# Editing a minibinder against a Panagrolaimus ubiquitin-like domain-containing protein

The target was a ubiquitin-like domain-containing protein from Panagrolaimus.

Target sequence: MTGDRPMAIGREAADLVFLEVHRYKNRFFVSVHKDSTVSDVKNMLNSVIDAEGKRMELFRQYGSHEKHSKLNDKSALTTCGFQPDNATPDRPAVVVLTFNDEDPLHVINKHRP

Starting binder: QNFFNPLIEVTEEDGKPIVKLYNFGGKKRKLEFPLEVFEKILPELSPYFPEESLKAILRRVKQ

Structure prediction before any mutation:
Amino acid sequence: MTGDRPMAIGREAADLVFLEVHRYKNRFFVSVHKDSTVSDVKNMLNSVIDAEGKRMELFRQYGSHEKHSKLNDKSALTTCGFQPDNATPDRPAVVVLTFNDEDPLHVINKHRP
Amino acid sequence: QNFFNPLIEVTEEDGKPIVKLYNFGGKKRKLEFPLEVFEKILPELSPYFPEESLKAILRRVKQ
Repeated sequence: MTGDRPMAIGREAADLVFLEVHRYKNRFFVSVHKDSTVSDVKNMLNSVIDAEGKRMELFRQYGSHEKHSKLNDKSALTTCGFQPDNATPDRPAVVVLTFNDEDPLHVINKHRP
Repeated sequence: QNFFNPLIEVTEEDGKPIVKLYNFGGKKRKLEFPLEVFEKILPELSPYFPEESLKAILRRVKQ
């Protein structure tokens, strides 16, 4: 295993995208490299959520309009519009997690800003 | 590959916020705390999770 490389913490942090994934009252905070795919994020979530064979989908949530667009598994996060300068620890990009054919508007908390 | 990246969940149980920490230390394991405990032990968690992420999460969930 060759994981013994000296860490360039500042450089690695500059390549990170911070996501806040919502499902009902649950919020998952995820940090990944910007070149990670949507599938990579789904895999992280599946490792901690008991999906029981359900199909997970992720949707980007746009601002205050609560508009959502489905994220393609093969897309890098940058291709989805997430960048380190717009998905930060203090202002993570919001993603909605659904199972099967749920409506993303149904699974979010409508009282959130 | 992000299989062992730390992941943090915040949820509510009986109207109280609960913080769940997954994959700390690069191992598949879980800890969970009431939010007030998470805030107090945050310095002890930084070896396992990015400190910047922990602090930002605390700020967001307290509001």

All structures and binding outcomes here were computed, and none was checked by experiment.

1. The first mutant had lysine in place of Leu7, a residue in the binder's first strand that lay against the target's Met44 and Val48. Predicted binding was greatly reduced, so the starting design remained the current lead. No reliable bound structure emerged, probably because a charged side chain suited this nonpolar patch poorly.

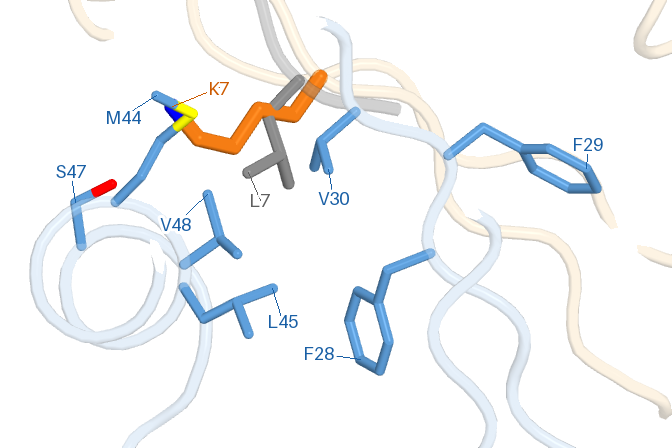
Lysine in place of Leu7 near target Met44 and Val48, with the old side chain gray, the new one orange and target residues blue. In every panel, a dashed line is a polar contact in that particular model; the discussion ignores those that don't recur across predictions.

2. Valine went in place of Phe3, a loop residue without a lasting target contact, and isoleucine in place of Glu12, whose backbone hydrogen-bonded to the target's Lys25. The mutant ranked about level with the current lead and was not kept. Val3 stayed free, and Ile12 retained the bond, as backbone bonds need no particular side chain. The binder shifted, gaining contact with the target's Phe18 and losing some with Met44 and Phe29, perhaps an even trade.

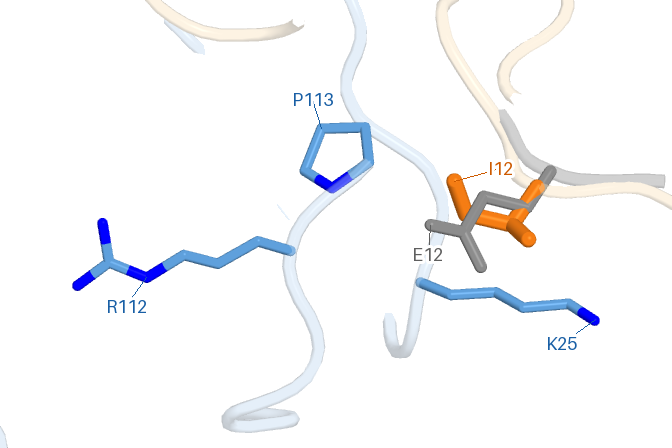
Isoleucine in place of Glu12, with target Lys25, Arg112 and Pro113.

3. This mutant carried serine in place of Asn2, a loop residue with no regular partner, and proline in place of Glu52, which grazed the target's Pro89 from the second helix. Predicted binding was essentially unchanged, and the current lead stayed. Neither new residue engaged the target, suggesting that little had been at stake.

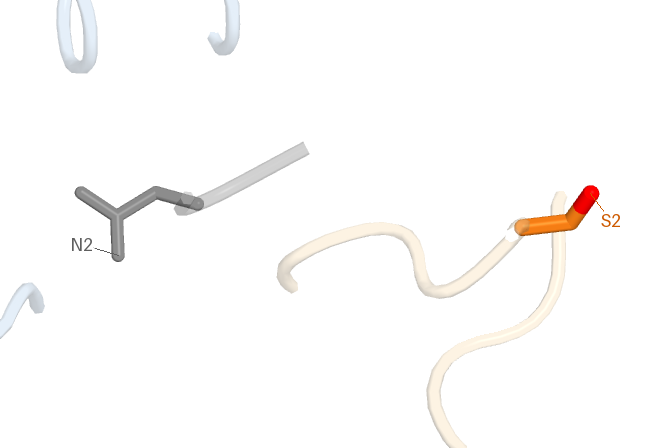
Serine in place of Asn2, with the old binder laid onto the new pose and no target residue near enough to draw.

4. Asparagine went in place of both Leu7 and Ile57, valine in place of Glu9, and tryptophan in place of Tyr22. On the target, Leu7 had touched Met44 and Val48, Ile57 had met Phe29, and Tyr22 had met Val48, while Glu9 had rested on Phe28 and hydrogen-bonded to Asn26. The combination ranked far worse and was dropped. It could not be placed on the target with confidence. Polar asparagines at two hydrophobic contacts were a plausible cause, though no edit was isolated.

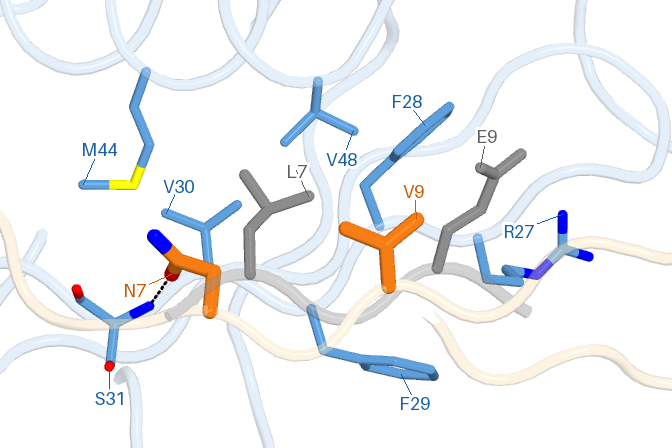
Asparagine in place of Leu7 and valine in place of Glu9, with target Phe28, Met44 and Val48.

5. The second helix received valine in place of Ile57 and leucine in place of Val61, where both original residues leaned on the target's Phe29. The mutant was expected to be a weaker binder and was set aside. Val57 still reached the ring, but Leu61 had no persistent contact, and the binder's Ala56 left the target's Pro89. The helix may have fitted less well, although the two edits could not be separated.

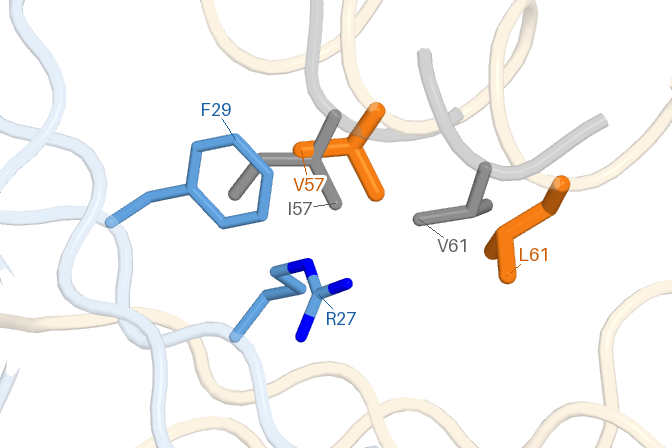
Valine in place of Ile57 and leucine in place of Val61, with target Arg27 and Phe29.

6. The only edit was methionine in place of Phe33, a third-strand residue with no sustained target contact. Predicted binding improved, and this mutant became the current lead. Met33 did not engage the target either. The pose moved, bringing the binder's Glu52 near the target's similarly charged Asp90. These contacts did not explain the gain.

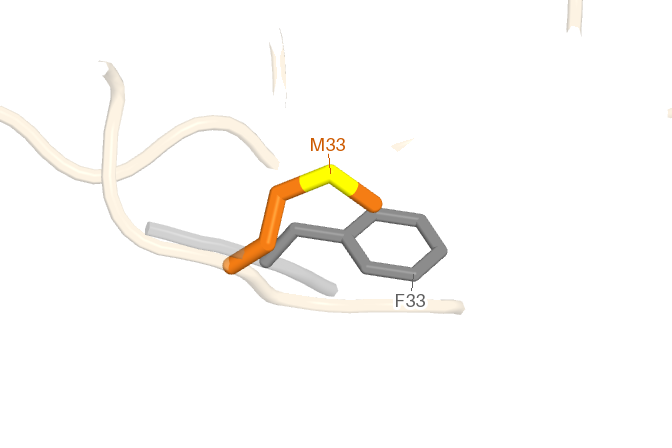
Methionine in place of Phe33, with no target residue close enough to show.

7. Lysine went in place of Thr11, phenylalanine in place of Glu12, histidine in place of Tyr22, and glutamate in place of Ile57. Thr11 had hydrogen-bonded to the target's Asn26, and the others had touched its Lys25 (faintly), Val48 and Phe29, respectively. This set ranked far below the current lead. Phe12 and His22 kept those partners, but Lys11 only brushed Asn26, which also lost its bond to the binder's Glu9. Glu57 lay on Phe29 near the target's Glu20, so charge repulsion may have compounded the loss of hydrogen bonds.

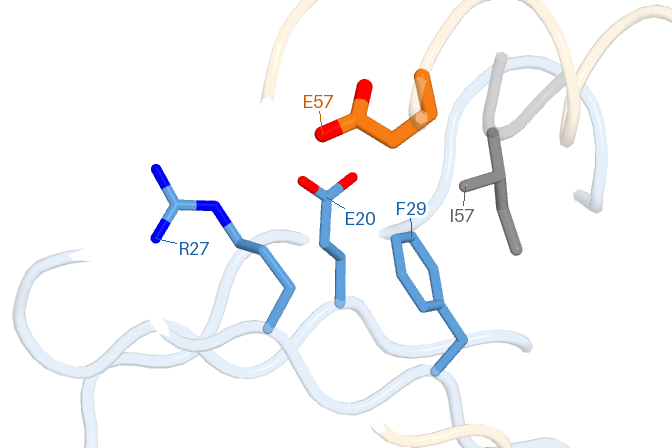
Glutamate in place of Ile57, with target Glu20, Arg27 and Phe29.

8. Next came tyrosine in place of Glu9, which contacted the target's Asn26 and Phe28, and aspartate in place of Ile57, which met its Phe29. Predicted binding fell sharply, and neither edit was kept. No dependable pose was found. An acid at position 57 was again a suspect, though the bulky tyrosine could also have contributed.

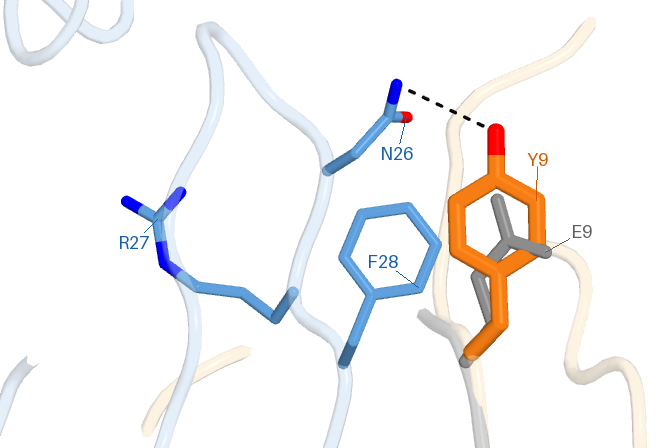
Tyrosine in place of Glu9, with target Asn26, Arg27 and Phe28.

9. Arginine went in place of Leu7, which in the current lead sat against the target's Val30 and Val48, and asparagine in place of Ser53, which skimmed its Phe18 and Pro89. The mutant ranked much worse and was discarded. In a shifted pose, Asn53 settled on Phe18, while Arg7 lost both valines and only grazed the target's Phe29. As with lysine, the likely problem was a charge where hydrophobic packing had been.

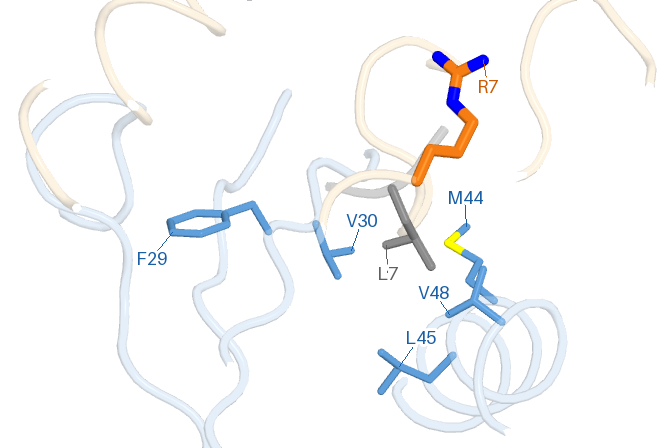
Arginine in place of Leu7, with target Phe29, Val30 and Val48.

10. This mutant had tyrosine in place of Phe4, an unengaged loop residue, and proline in place of Val10, which touched the target's Phe29 and paired with the backbone of its Arg27. It was expected to be a far weaker binder, so the current lead stood. Tyr4 remained free. Pro10 still touched Phe29, but the backbone bond vanished, as did the neighboring bond from binder Thr11 to target Asn26. Proline lacks an amide hydrogen and probably disrupted the strand pairing.

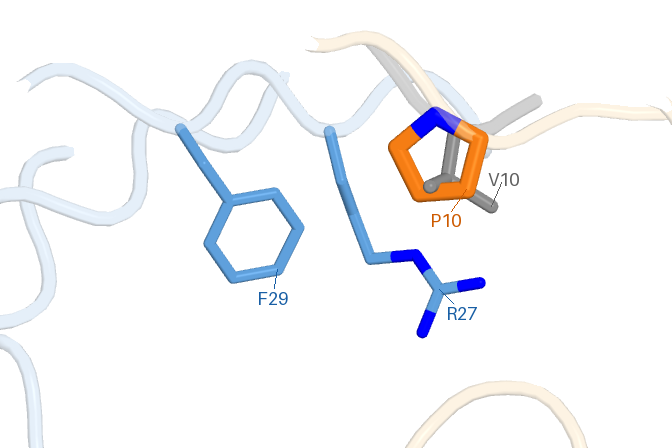
Proline in place of Val10, with target Arg27 and Phe29.

11. The edits were glycine in place of Asn5, valine in place of Ile8, isoleucine in place of Glu9, and threonine in place of Ile57. On the target, Asn5 had touched Met44, Ile8 had paired with the Phe29 backbone, Glu9 had contacted Asn26 and Phe28, and Ile57 had rested on Phe29. Predicted binding was about the same, and none was carried forward. Gly5 gained a backbone bond to the target's Ser31, Val8 kept its pairing, and Ile9 and Thr57 preserved their aromatic contacts. The hydrogen bond from Glu9 seemed dispensable, unless the new bond offset its loss.

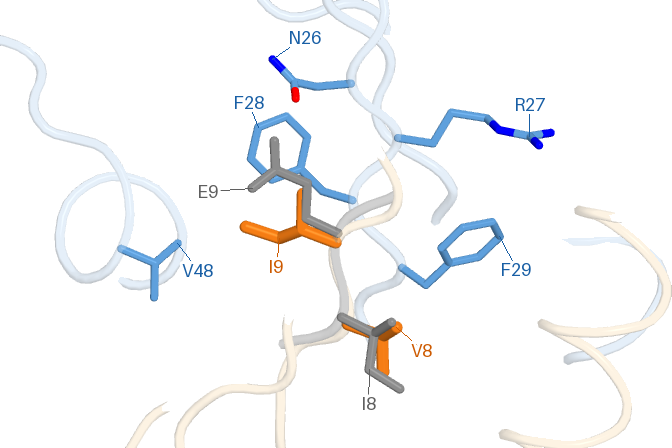
Isoleucine in place of Glu9 and valine in place of Ile8, with target Asn26, Phe28 and Phe29.

12. Lysine went in place of Glu52, which sat near the target's Asp90, and phenylalanine in place of Ser53, which scarcely reached its Phe18 and Pro89. The pair ranked better, making this mutant the current lead. Lys52 lay against Asp90, and Phe53 spread across the target's Phe18, Phe29, Val30, Pro89 and Pro92. Filling that hydrophobic patch, easing charge repulsion, or both apparently outweighed a lost salt bridge between binder Arg59 and target Asp90.

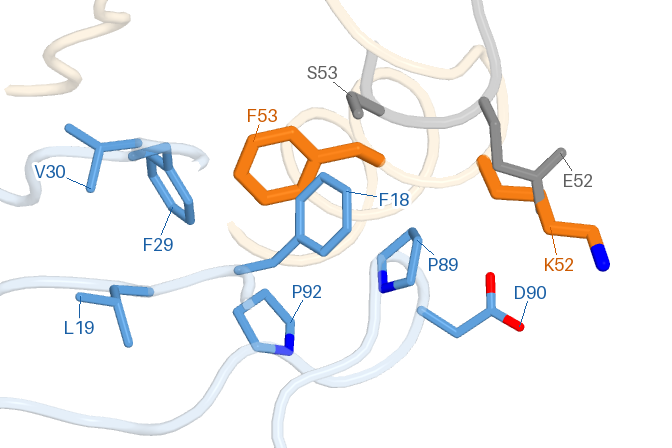
Phenylalanine in place of Ser53 and lysine in place of Glu52, with target Phe18, Phe29, Pro89 and Asp90.

13. Valine went in place of both Glu9 and Ile57, glycine in place of Ala56, and alanine in place of Val61. Glu9 had contacted the target's Asn26 and Phe28, Ile57 its Phe29, and Ala56 its Asp90, while Val61 by then had no stable partner. Predicted binding improved, and all four edits entered the current lead. Val9 and Val57 kept the aromatic contacts, while Gly56 and Ala61 lightly touched the target's Pro89 and Arg27, respectively. The binder's Arg59 regained its salt bridge, and its Arg60 met the target's Pro92 again. Smaller side chains may have let the helix settle, but no single edit could be credited.

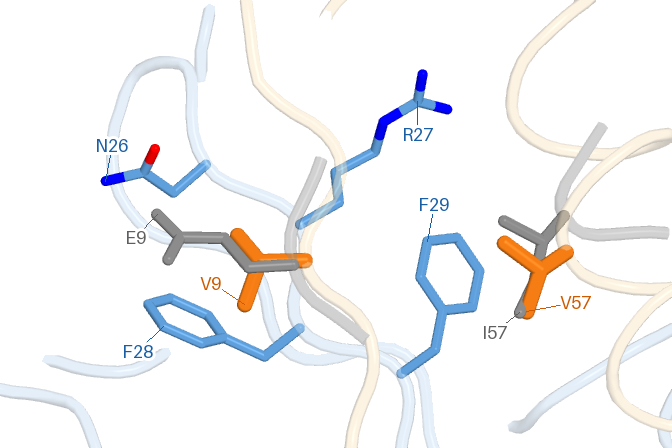
Valine in place of both Glu9 and Ile57, with target Asn26, Phe28 and Phe29.

14. This mutant had aspartate in place of Lys52, which rested on the target's Pro89. Its rank hardly moved, and lysine was retained. Asp52 made the same contact, so charge seemed to matter little here, hinting that Phe53 had mattered more in mutant 12.

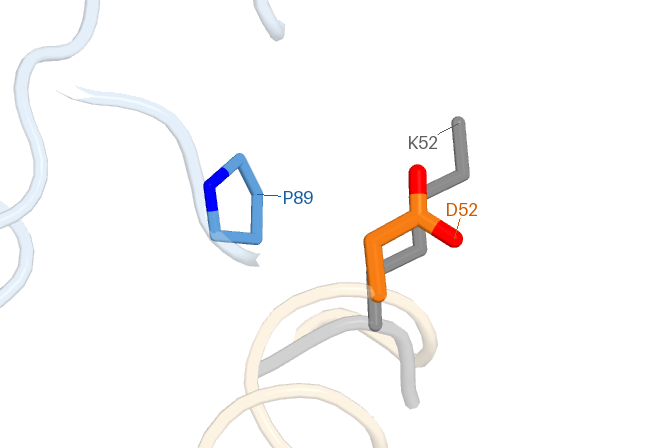
Aspartate in place of Lys52, beside target Pro89.

15. Threonine went in place of Leu7, valine in place of Tyr22, tyrosine in place of Phe53, and asparagine in place of Arg60. On the target, Leu7 had touched Val30 and Val48, Tyr22 had met Val48, and Phe53 had covered Phe18, Phe29 and Val30. Arg60 had formed a salt bridge with the target's Glu20 and contacted its Arg27, Phe29 and Pro92. Predicted binding was reduced, leaving the current lead in place. Val22 still reached Val48, but Thr7 and Tyr53 both lost Val30, and the salt bridge disappeared. New hydrogen bonds from Tyr53 and Asn60 to the target's backbone apparently did not compensate.

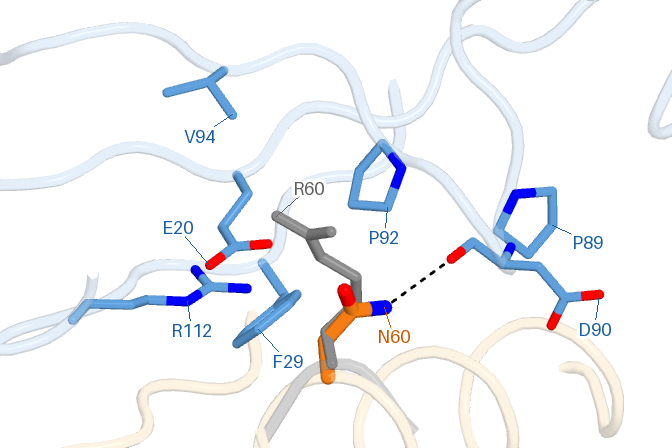
Asparagine in place of Arg60, with target Glu20, Phe29, Asp90 and Pro92.

16. Aspartate went in place of Glu12, which made only glancing contact with the target's Lys25. The mutant was expected to bind about as well as the current lead and was not adopted. Asp12 formed a backbone bond with Lys25, which seemingly added little at this end of the strand.

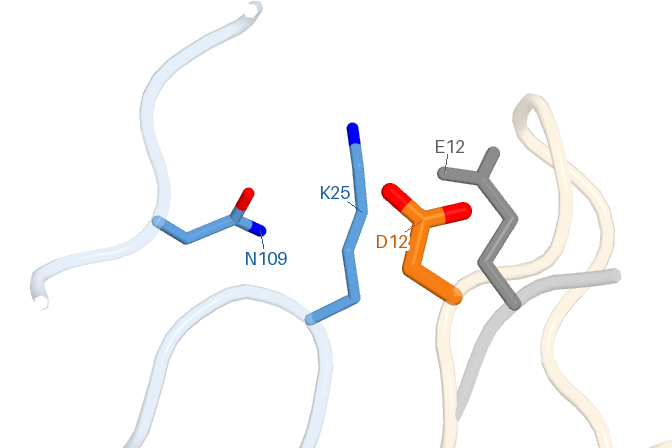
Aspartate in place of Glu12, with target Lys25 and Asn109.

17. The edit was methionine in place of Asn5, a loop residue lying against the target's Met44. Predicted binding was effectively unchanged, so asparagine stayed. Met5 touched the same residue, suggesting that a more hydrophobic side chain offered no advantage there.

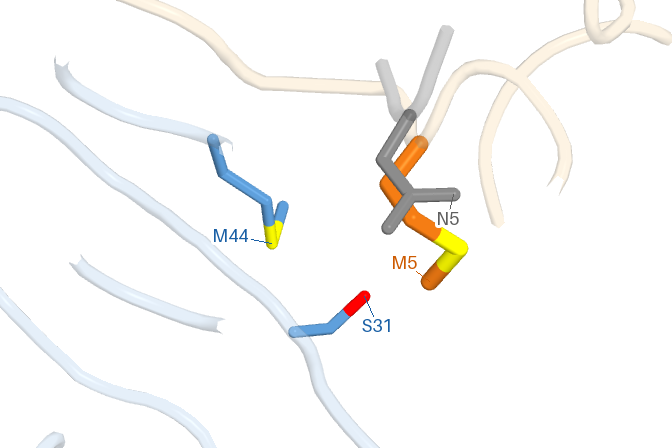
Methionine in place of Asn5, with target Ser31 and Met44.

The best design overall was mutant 13, which ranked far better than the start and had a confidently predicted interface. It carried Val9, Met33, Lys52, Phe53, Gly56, Val57 and Ala61 as its new residues.

Final binder: QNFFNPLIVVTEEDGKPIVKLYNFGGKKRKLEMPLEVFEKILPELSPYFPEKFLKGVLRRAKQ

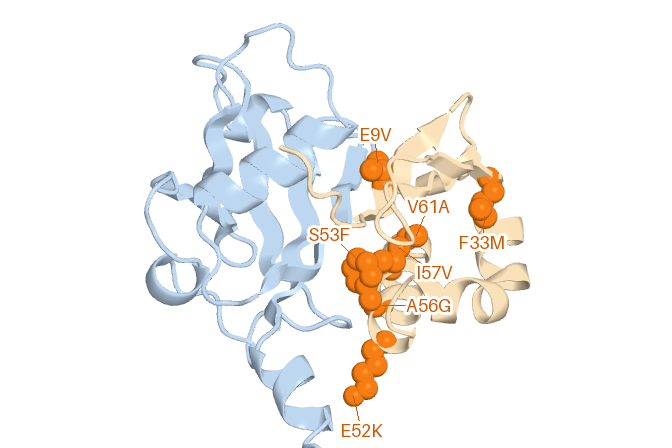
The final complex, with the target pale blue, the binder pale orange and side chains that differ from the start as orange spheres.

The predictions favored a binder whose first strand paired with the target's Phe29 and Arg27 through the backbones of Ile8 and Val10, with Thr11 hydrogen-bonding to the target's Asn26. Alongside that pairing, they favored leucine at position 7 against the target's Val30 and Val48, with Tyr22 also on Val48, and accepted a branched nonpolar residue at 9 on its Phe28. In the second helix, the preferred combination had phenylalanine at 53 on the target's Phe18, Phe29 and Val30, a compact uncharged residue at 57, small residues at 56 and 61, and arginines at 59 and 60 facing the target's Asp90 and Glu20. Methionine at 33 helped for reasons the contacts did not reveal, while binder positions 5, 12 and 52 were tolerant. The predictions argued against positive charge at 7 and, on evidence from combined edits only, against polar residues at 7, proline at 10, acids at 57 and the loss of Arg60.